# Minibinder mutations against a Streptomycetaceae helix-turn-helix domain protein

The target was a helix-turn-helix domain protein from Streptomycetaceae.

Target sequence: MASQRKDHLPSETHLTDPRALRAYTHPTRMTLVGLLRARGPFTATQAAELTGESVASCSYHLRMLAKYGLVEQAGGGQGREKPWRATAAYTVWPDHSDDPDVAAASAALSTAVAEHYFERVTRAIETRHTLPLEWQEAEQFGDSLVYLTAEELTELREQMLELVSRFEVRNADPALRPEGARLVEVLRIAFAARSGPGSAADTTDSHDTTTSDDTSSPADTTASADTTASADTTASDDTSSPGGTSSPADAGGGT

Starting binder: SYELSPESREKIRRVRQRWREWRERQRRAGADGPDAAAEAASFLAEMMRAALRIFRNDMEAQQ

Predicted starting complex, target first:
């Protein structure tokens, strides 16, 4: 009985098929899944309004997502067009695989998701001044460098998820949203430091690399896909094309 | 409310441009798979830290 209601939807969709991974690794499709999680259900016409894409493009992408179980058509709907909904709150994919095709597709998705977040974070910094002052003071942009064991990093990951997950019921039910609530993107990213591009070929010792179980931490990449697309609903300054844009980002000051 | 200085906005723009140019070179070179993704993740993390540093330094300079 309780498992039949929407408030008990599965929290995660697991992608292990390389074709599903590649299907999700498209900027428009990542954006659509995030919008459906935060503001769904909606029709392809409404998706076009939210993304600035054509109705035909959104319809095609929604069907591709449905083929791999990331979205589904909802019943009911007004008029001739049925709305779409996300099938889960999060997308999960492997960090490592012995199958080279899965490993390549997973790596491509992880990179695309990280680039999507980079574009959104830098845009949020640039537009922070457009928010009311109380929101500017509440927002956080920062990073830390800490020494952890793999077990401690796992515990940190779990604690970060727990802090956020209590608010997830509000996504499906607008009546649970307090007055004045805004959609907030929370990025949960923590990883062992590695050498950067262009560094001399170092051994793994100098970069704090643990070779055991790097592939057992799917959460390092999985939580990222579901919340980033929600900010696209403010829409007109959209950075939703991380993969299609060929311009590199500038680094401030030092190279 | 604080708006980034023109200098800091330009620095953020340059960080995004460096990433995009690097990614395009990787794509043109046909690099793929886990090694290419690890290299990309490392460079992107470096670009993210640079952006956060630019923001922090700008906020301190404006106080």
């Amino acid at each position: 009985m309780a498992s039949q209601r929407k408030d008990h939807l599965p929290s995660e969709t697991h992608l292990t098929d390389p074709r599903a991974l590649r299907a999700y690794t498209h900027p428009t499709r990542m954006t659509l899944v995030g919008l459906l999680r935060a503001r769904g259900p909606f029709t392809a016409t409404q998706a076009a309004e939210l993304t600035g894409e054509s109705v035909a493009s959104c319809s095609y992408h929604l069907r591709m997502l449905a083929k791999y179980g990331l979205v589904e058509q909802a019943g009911g709907g007004q008029g001739r067009e049925k709305p779409w909904r996300a099938t889960a709150a999060y997308t999960v994919w492997p960090d490592h695989s012995d199958d080279p095709d899965v490993a390549a597709a997973s790596a491509a998705l992880s990179t695309a998701v990280a680039e999507h977040y980079f574009e959104r974070v830098t845009r949020a910094i640039e537009t922070r001044h457009t928010l009311p002052l109380e929101w500017q003071e509440a927002e956080q942009f920062g990073d830390s460098l800490v020494y952890l064991t793999a077990e401690e990093l796992t515990e940190l990951r779990e604690q970060m998820l727990e802090l956020v997950s209590r608010f997830e019921v509000r996504n499906a039910d607008p009546a649970l949203r307090p007055e004045g609530a805004r959609l907030v993107e929370v990025l949960r990213i923590a990883f062992a430091a590695r050498s950067g591009p262009g560094s001399a070929a170092d051994t793994t010792d100098s970069h704090d690399t643990t070779t055991s179980d790097d592939t057992s931490s799917p959460a390092d990449t999985t939580a990222s896909a579901d919340t980033t697309a929600s900010a696209d609903t403010t829409a007109s300054d959209d950075t939703s094309s991380p993969g299609g844009t060929s311009s590199p980002a500038d680094a401030g000051g030092g190279t | 409310s604080y708006e980034l200085s023109p200098e800091s906005r330009e620095k953020i723009r340059r960080v995004r441009q460096r990433w995009r140019e690097w990614r395009e070179r990787q794509r043109r070179a046909g690099a793929d798979g886990p090694d290419a993704a690890a290299e990309a993740a490392s460079f992107l993390a470096e670009m993210m830290r640079a952006a956060l540093r630019i923001f922090r330094n700008d906020m301190e300079a404006q106080q």

All structures and binding outcomes here were computed, and none was checked by experiment.

## R16Y, S42Y, E46T and F55L

In the starting design, the first reference, Arg16 lay against the target's Phe118, hydrogen-bonded to Thr122 and formed a salt bridge with Glu126. Binder Phe55 rested on the target's Ile125, Arg128 and Phe141, while Ser42 and Glu46 only brushed the target.

Computed binding fell sharply, and the mutant had no reliable pose. Losing Arg16's charge or Phe55's ring could have contributed, but neither was tested alone.

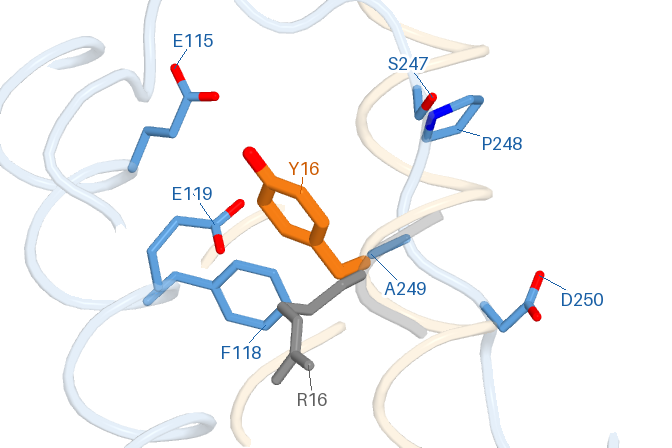
R16Y laid onto the earlier pose near target Glu115, Phe118 and Glu119, with the old side chain gray, the new one orange and target residues blue. Throughout, dashed lines are the polar contacts of just the one model drawn; the description keeps to bonds found in a majority of the models.

## M48F

Met48, on the binder's second helix, sat against the target's Phe118 and Val121.

This mutant was expected to be a much weaker binder and could not be placed with confidence. A rigid ring may have fitted poorly among the neighboring side chains present at this stage.

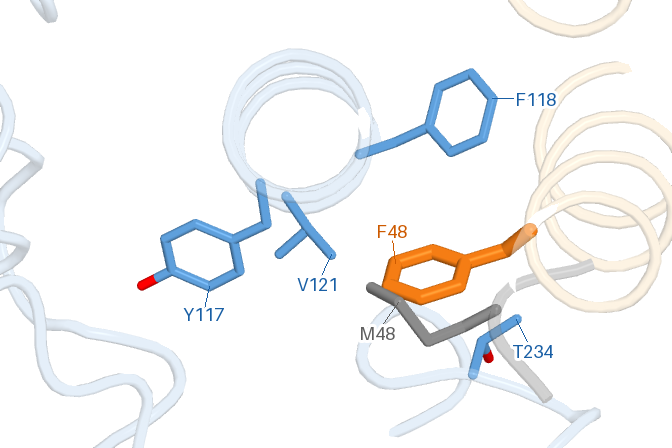
M48F beside target Tyr117, Phe118 and Val121.

## R13H and A41L

Arg13, on the binder's first helix, grazed the target's Glu126. Ala41, on the second, made no lasting contact.

Computed binding went up, and this mutant became the reference. The pose shifted, and Leu41 reached the target's Ser110, while His13 stayed marginal. The longer leucine plausibly filled empty space, although the two mutations were not separated.

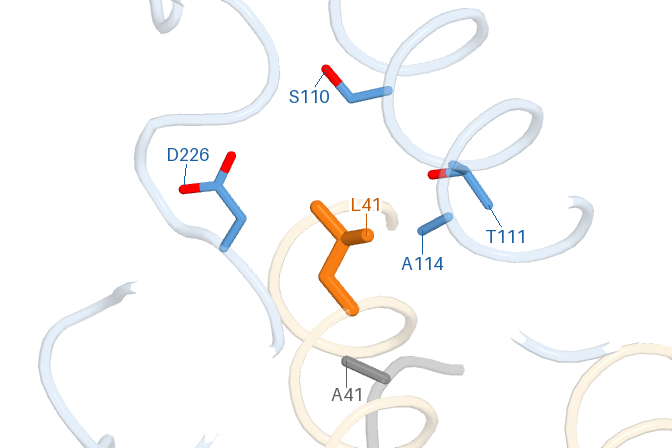
A41L near target Ser110, Thr111 and Ala114.

## E3P and L44Y

Glu3, in the binder's N-terminal loop, touched the target's His129. Leu44, on the second helix, nestled against target Ala114, Glu115 and Phe118.

Computed binding dropped steeply, leaving no dependable pose. Tyrosine may have been too bulky and polar for the site, or proline may have constrained the loop.

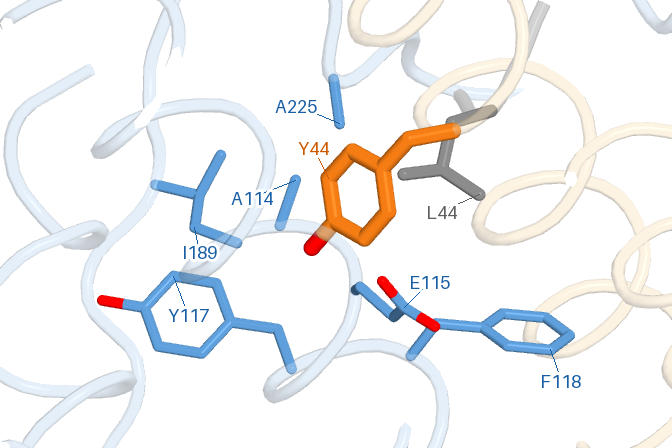
L44Y among target Ala114, Glu115, Tyr117 and Phe118.

## Y2H, I12V, R27Y and M48L

Binder Tyr2 skimmed the target's Arg128, His129 and Gln136, and Ile12 leaned on Thr122 and Glu126. Binder Met48 met target Phe118 and Val121, while Arg27 had no steady partner.

A much weaker binder was predicted, in a shifted pose. His2 settled on Gln136, Leu48 kept methionine's partners and Tyr27 found none. The shorter Val12 lost Thr122, possibly loosening the first helix, though that seems little for so large a drop.

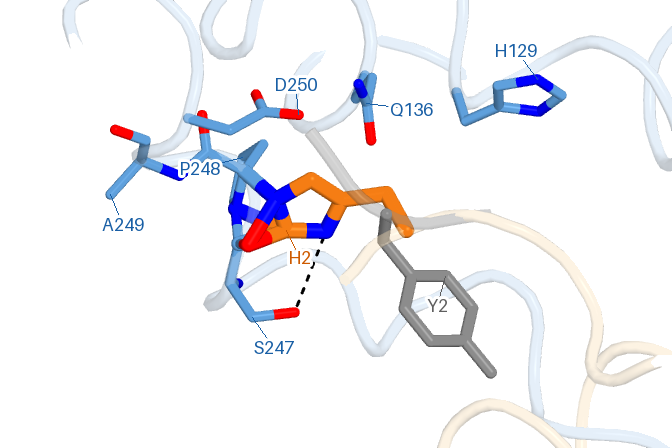
Y2H near target His129 and Gln136, with the old binder laid onto the new pose.

## E3K, I12M, P34S and A51Y

Binder Glu3 contacted the target's His129, Ile12 its Thr122 and Glu126, and Pro34 its Ala103. Binder Ala51 lay just within reach of target Thr122 and Ile125.

Computed binding went down. Tyr51 pressed against target Phe118, Thr122, Ile125 and Glu126, hydrogen-bonding to Glu126 and the Thr122 backbone, and Lys3 kept His129. However, the pose moved, Met12 and Ser34 made only faint contact, and binder Val15 and Arg16 lost packing. The large ring may have gained its contacts by displacing the first helix.

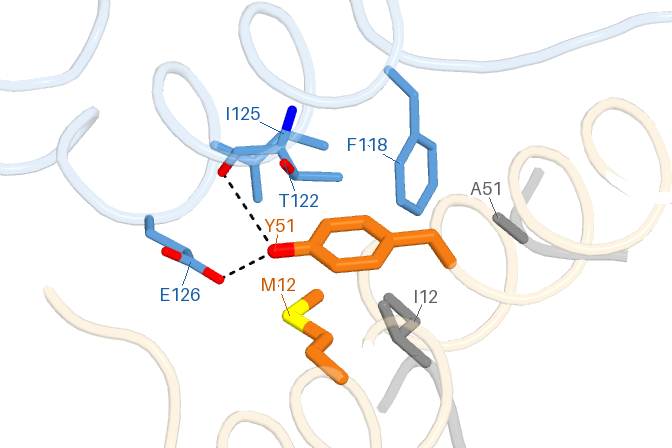
A51Y and I12M around target Phe118, Thr122, Ile125 and Glu126.

## M59L

Met59, near the end of the binder's second helix, rested on the target's Arg128.

Computed binding was essentially unchanged, and the reference stayed. In a shifted pose, Leu59 only grazed Arg128, suggesting that this peripheral contact mattered little.

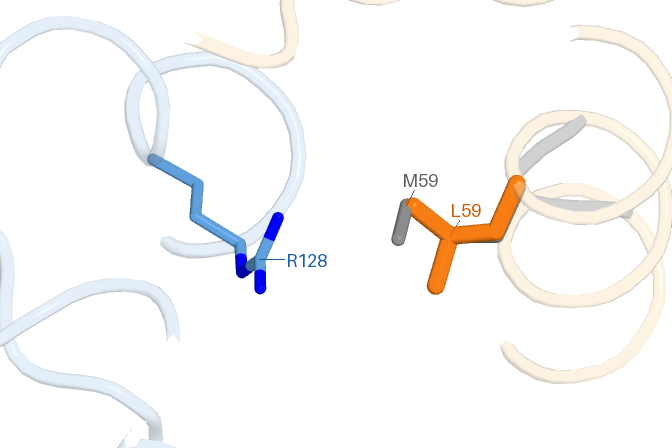
M59L beside target Arg128, with the old binder laid onto the new pose.

## P34Q, E39M, A45E and L52M

Along the binder's second helix, Pro34 touched the target's Ala103, Glu39 its Pro197 and Ala45 its Phe191. Binder Leu52 covered the target loop at Phe141, Gly142 and Asp143.

The mutant was expected to bind far more weakly. Gln34 kept Ala103, Met39 lost contact, and Glu45 left Phe191 to hydrogen-bond with Thr221 in the target's tail. Met52 kept Phe141 but exchanged the rest of the loop for Ile125. Poorer loop coverage and a charge beside Phe191 were both plausible costs.

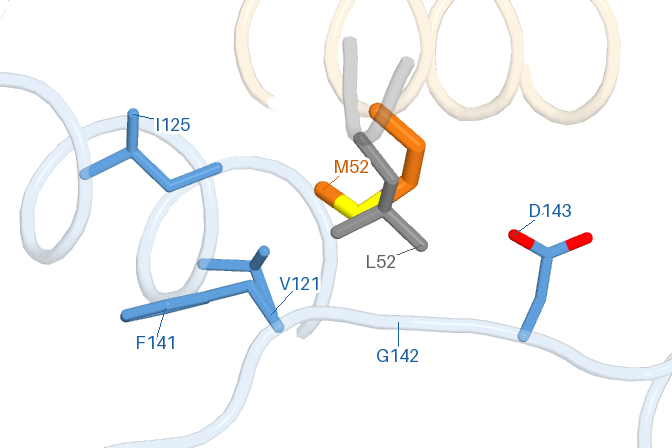
L52M near target Val121, Ile125, Phe141, Gly142 and Asp143.

## W19Y

Trp19, on the binder's first helix, hydrogen-bonded to the target's Glu115 and lay against both it and Phe118.

The mutant was expected to be a stronger binder and took over as the reference. Tyr19 kept the hydrogen bond and packing with Glu115 but gave up Phe118. A smaller ring with a hydroxyl donor may have suited the carboxylate better, though the contacts alone did not explain the gain.

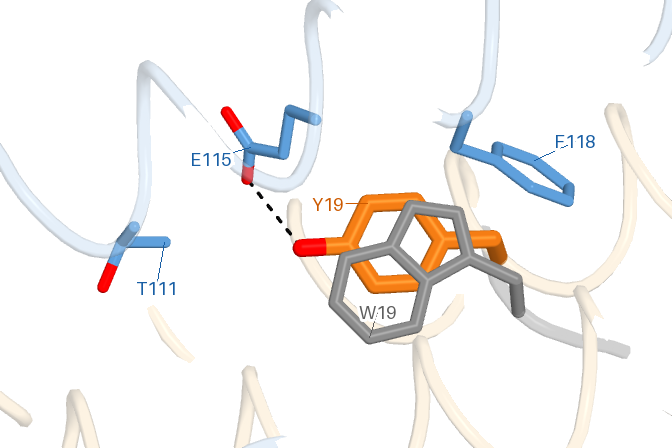
W19Y beside target Thr111, Glu115 and Phe118.

## R18E, S42E, M48F and L52F

Binder Met48 contacted the target's Phe118 and Val121, and Leu52 its Phe141 and Asp143. Ser42 brushed the target's tail, and Arg18 had no stable contact.

Computed binding rose, and all four mutations entered the reference. Phe48 added target Tyr117 to methionine's partners, while Phe52 spanned Val121, Phe141, Gly142 and Asp143. Glu18 remained free, and Glu42 skimmed target Arg194. The pose shifted, and binder Arg16 left Phe118.

The two rings probably covered this largely hydrophobic patch more fully. Since M48F alone had sharply lowered computed binding earlier, its effect apparently depended on the surrounding sequence.

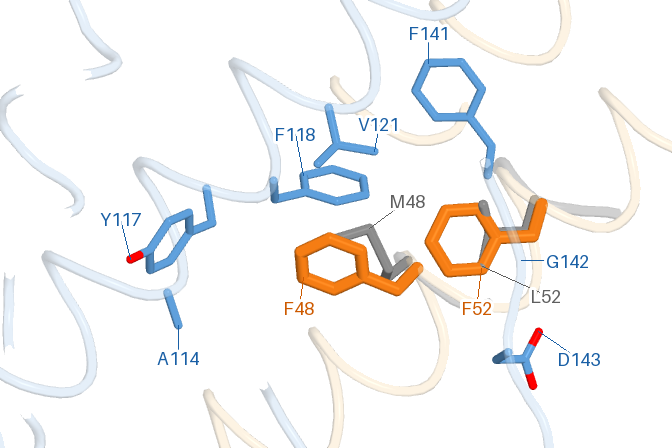
L52F and M48F against target Tyr117, Phe118, Val121 and the Phe141 to Asp143 loop.

## L4M, R16Q, G33L and M47G

Binder Arg16 formed salt bridges with the target's Glu119 and Glu126 and hydrogen bonds with Thr122, despite the nearby positive charge of Arg123. Binder Leu4 touched target Ile125 and Glu126, Met47 lay on Phe118, and Gly33 grazed Ala104 and Ala107.

Computed binding went down a long way. Gln16 still bonded to Thr122 but could not form salt bridges, Gly47 nearly lost Phe118, and Met4 lost Glu126. Leu33 reached target Ala108, while binder Ile12 and Pro34 lost packing. Removing both a charge and a hydrophobic side chain probably outweighed any gains.

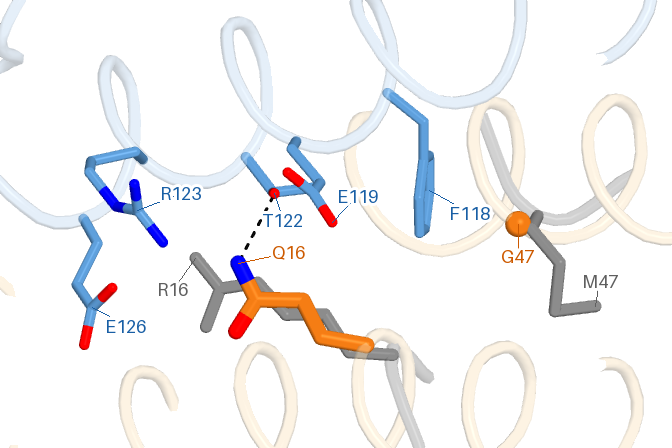
R16Q and M47G near target Phe118, Glu119, Thr122, Arg123 and Glu126.

## A38D

Ala38, on the binder's second helix, had no lasting contact with the target.

Computed binding held level, so the mutation was not kept. Asp38 also found no partner, which probably explained why its charge was tolerated.

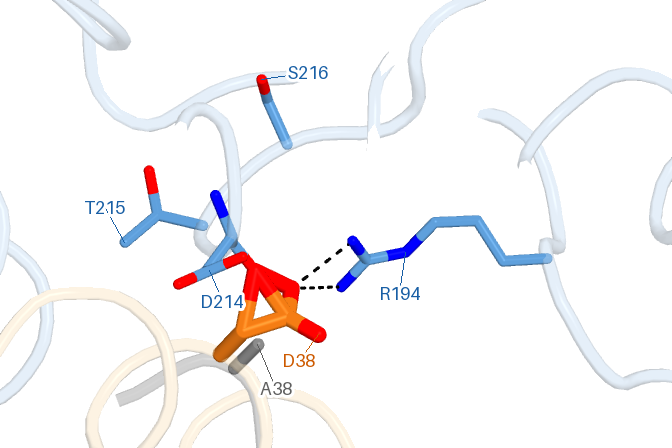
A38D with target Arg194, Asp214, Thr215 and Ser216.

## E42A, L44F, A51V and F52L

Binder Leu44 sat against the target's Ala114, Glu115 and Phe118, and Phe52 bridged Val121 and the Phe141 loop. Glu42 and Ala51 made only glancing contacts.

A weaker binder was expected. Phe44 traded Glu115 for Tyr117 and Ile189, Val51 packed against Phe118 and Thr122, and Ala42 brushed Phe191, but Leu52 lost Val121. As the pose shifted, binder Arg16 and Tyr19 gained packing, while hydrogen bonds from Tyr19 to Glu115 and from Arg9 to the Glu126 backbone disappeared. Extra bulk may have pushed these polar pairs out of alignment.

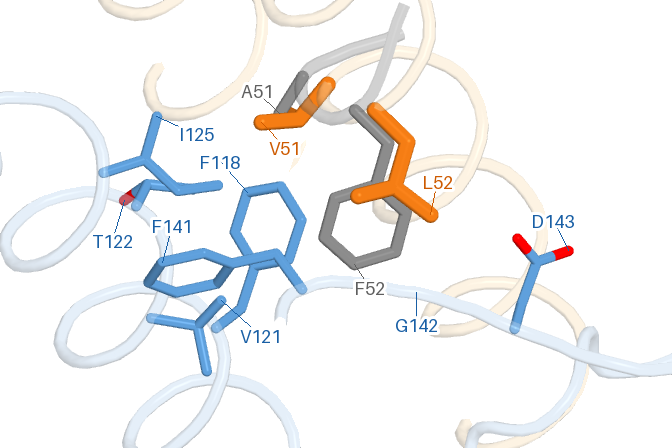
F52L and A51V near target Phe118, Val121, Thr122 and Phe141.

## L4V

Leu4, in the binder's N-terminal loop, lay across the target's Ile125 and Glu126.

With this single mutation, computed binding declined. Val4 reached only Ile125, and binder Arg9 and Ile12 also lost their hold on Glu126. New backbone hydrogen bonds from binder Tyr2 and Glu3 did not compensate. Leucine's length seemed to help seat the start of the first helix.

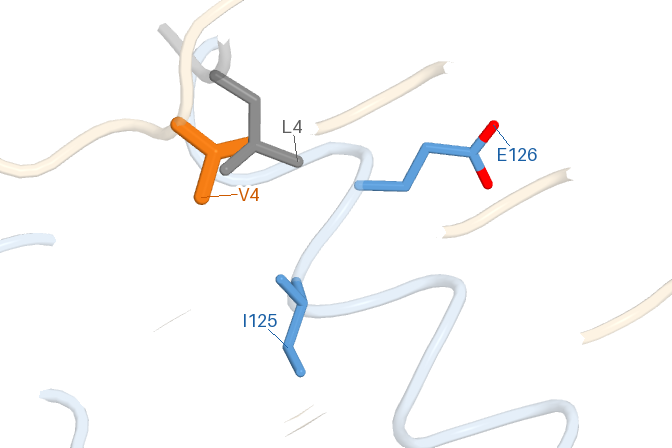
L4V beside target Ile125 and Glu126.

## L4Y, Y19R, A37S and E46P

Binder Leu4 contacted the target's Ile125 and Glu126, Tyr19 bonded to Glu115, and Ala37 touched Ala107. Glu46 had no consistent partner.

The mutant was expected to be a far weaker binder, and no trustworthy pose emerged. Proline in the middle of the second helix was a likely culprit because it breaks backbone hydrogen bonding, but the other mutations all altered contacts too.

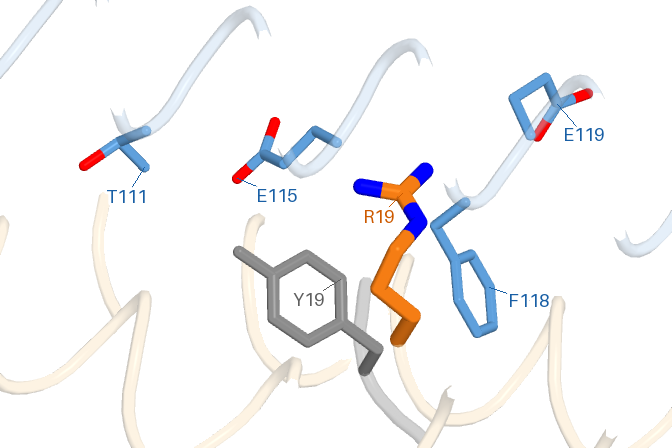
Y19R near target Thr111, Glu115, Phe118 and Glu119.

## V15T, Y19E, R23K and F55Y

Binder Tyr19 hydrogen-bonded to the target's Glu115, with which Arg23 formed a salt bridge. Binder Val15 rested on target Phe118, and Phe55 on Ile125, Arg128 and Phe141.

Computed binding fell heavily. Thr15, Lys23 and Tyr55 kept their predecessors' partners, and Tyr55 added a hydrogen bond to Arg128. Glu19, however, put a negative charge beside Glu115, and in the shifted pose binder Arg16 lost its salt bridge to Glu119. Repulsion from this acidic stretch was a likely cause.

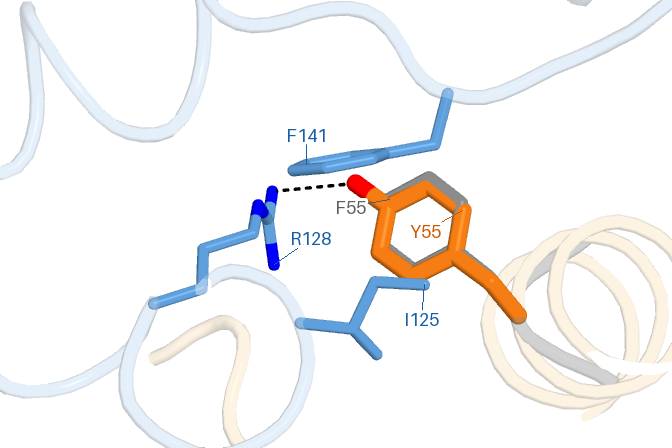
F55Y near target Ile125, Arg128 and Phe141, with the old binder laid onto the new pose.

## D35A and N57E

Neither Asp35 nor Asn57, toward opposite ends of the binder's second helix, touched the target steadily.

The mutant was expected to bind about as well as the reference, which was retained. Both new side chains stayed clear of the target, and a backbone hydrogen bond from binder Tyr2 to target Gln136 brought no evident benefit.

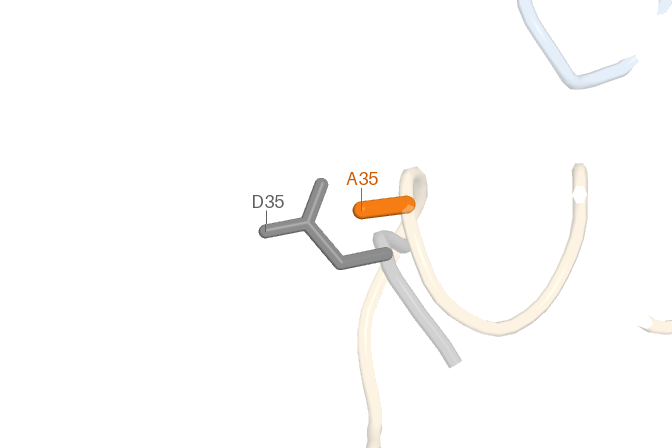
D35A, with no target residue close enough to be drawn.

## E3R, Y19W, F48M and F52L

Binder Glu3 touched the target's His129, and Tyr19 bonded to Glu115. Binder Phe48 and Phe52 together covered target Tyr117, Phe118, Val121 and the Phe141 loop. The mutations at 19, 48 and 52 restored the starting residues.

Computed binding went down. In a shifted pose, Arg3 hydrogen-bonded to His129, and Trp19 and Arg16 regained Phe118. However, Met48 lost Tyr117, Leu52 lost Val121, and binder Arg9 lost its bond to the Glu126 backbone. This supported the value of the three aromatic residues as a set, without isolating any.

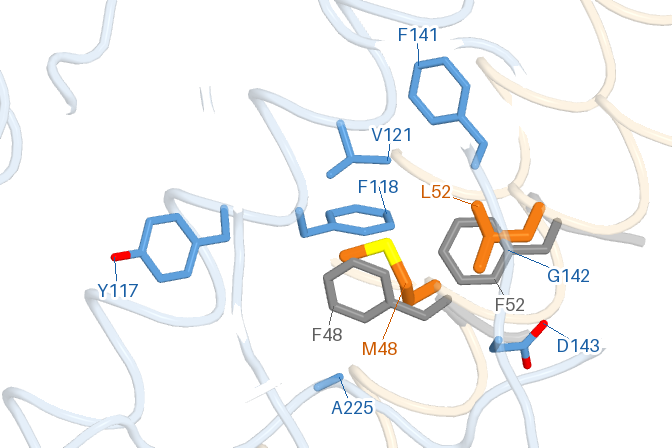
F52L and F48M near target Tyr117, Phe118, Val121 and Phe141.

## The final design

The best design was the mutant that introduced R18E, S42E, M48F and L52F on top of R13H, A41L and W19Y. It had a confidently predicted interface and was expected to be a much stronger binder than the start.

Final binder: SYELSPESREKIHRVRQEYREWRERQRRAGADGPDAAAEALEFLAEMFRAAFRIFRNDMEAQQ

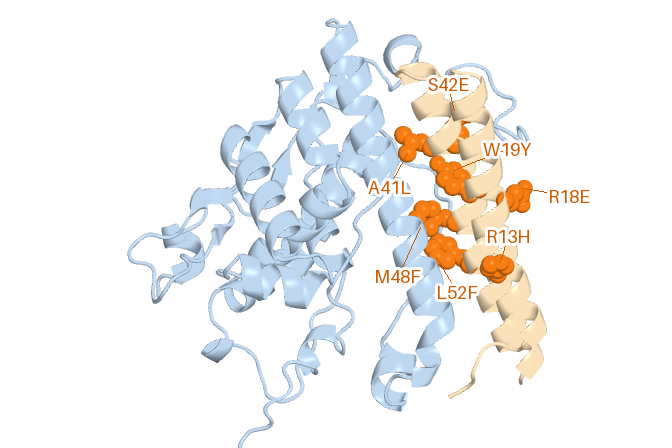
The final complex, with the target pale blue, the binder pale orange and side chains that differ from the start shown as orange spheres.

## What the target wants from a binder

The predictions favored hydrophobic coverage of the target's Tyr117, Phe118, Val121, Ile125 and Phe141. The binder supplied this with Val15, Leu44, Met47, Phe48, Phe52 and Phe55, with Phe48 favored only alongside other changes. Leu4 and Ile12 covered the region around target Glu126, where leucine at 4 did better than valine. The small Pro34 and Ala37 met target Ala103 and Ala107.

Along the target's acidic Glu115, Glu119 and Glu126, the predictions favored positive charges and hydrogen-bond donors: Arg9, Arg16, Arg20, Arg23 and Tyr19, which outperformed tryptophan. Binder positions 35, 38, 57 and 59 tolerated the substitutions tried.

Computed binding was lower in mutants that removed the charge at 16, put an acid at 19 or 45, enlarged 44 or 51, or placed proline within the second helix. These changes always came with others, so each is a caution rather than a rule. Extra contacts were not enough when the existing polar network was disturbed.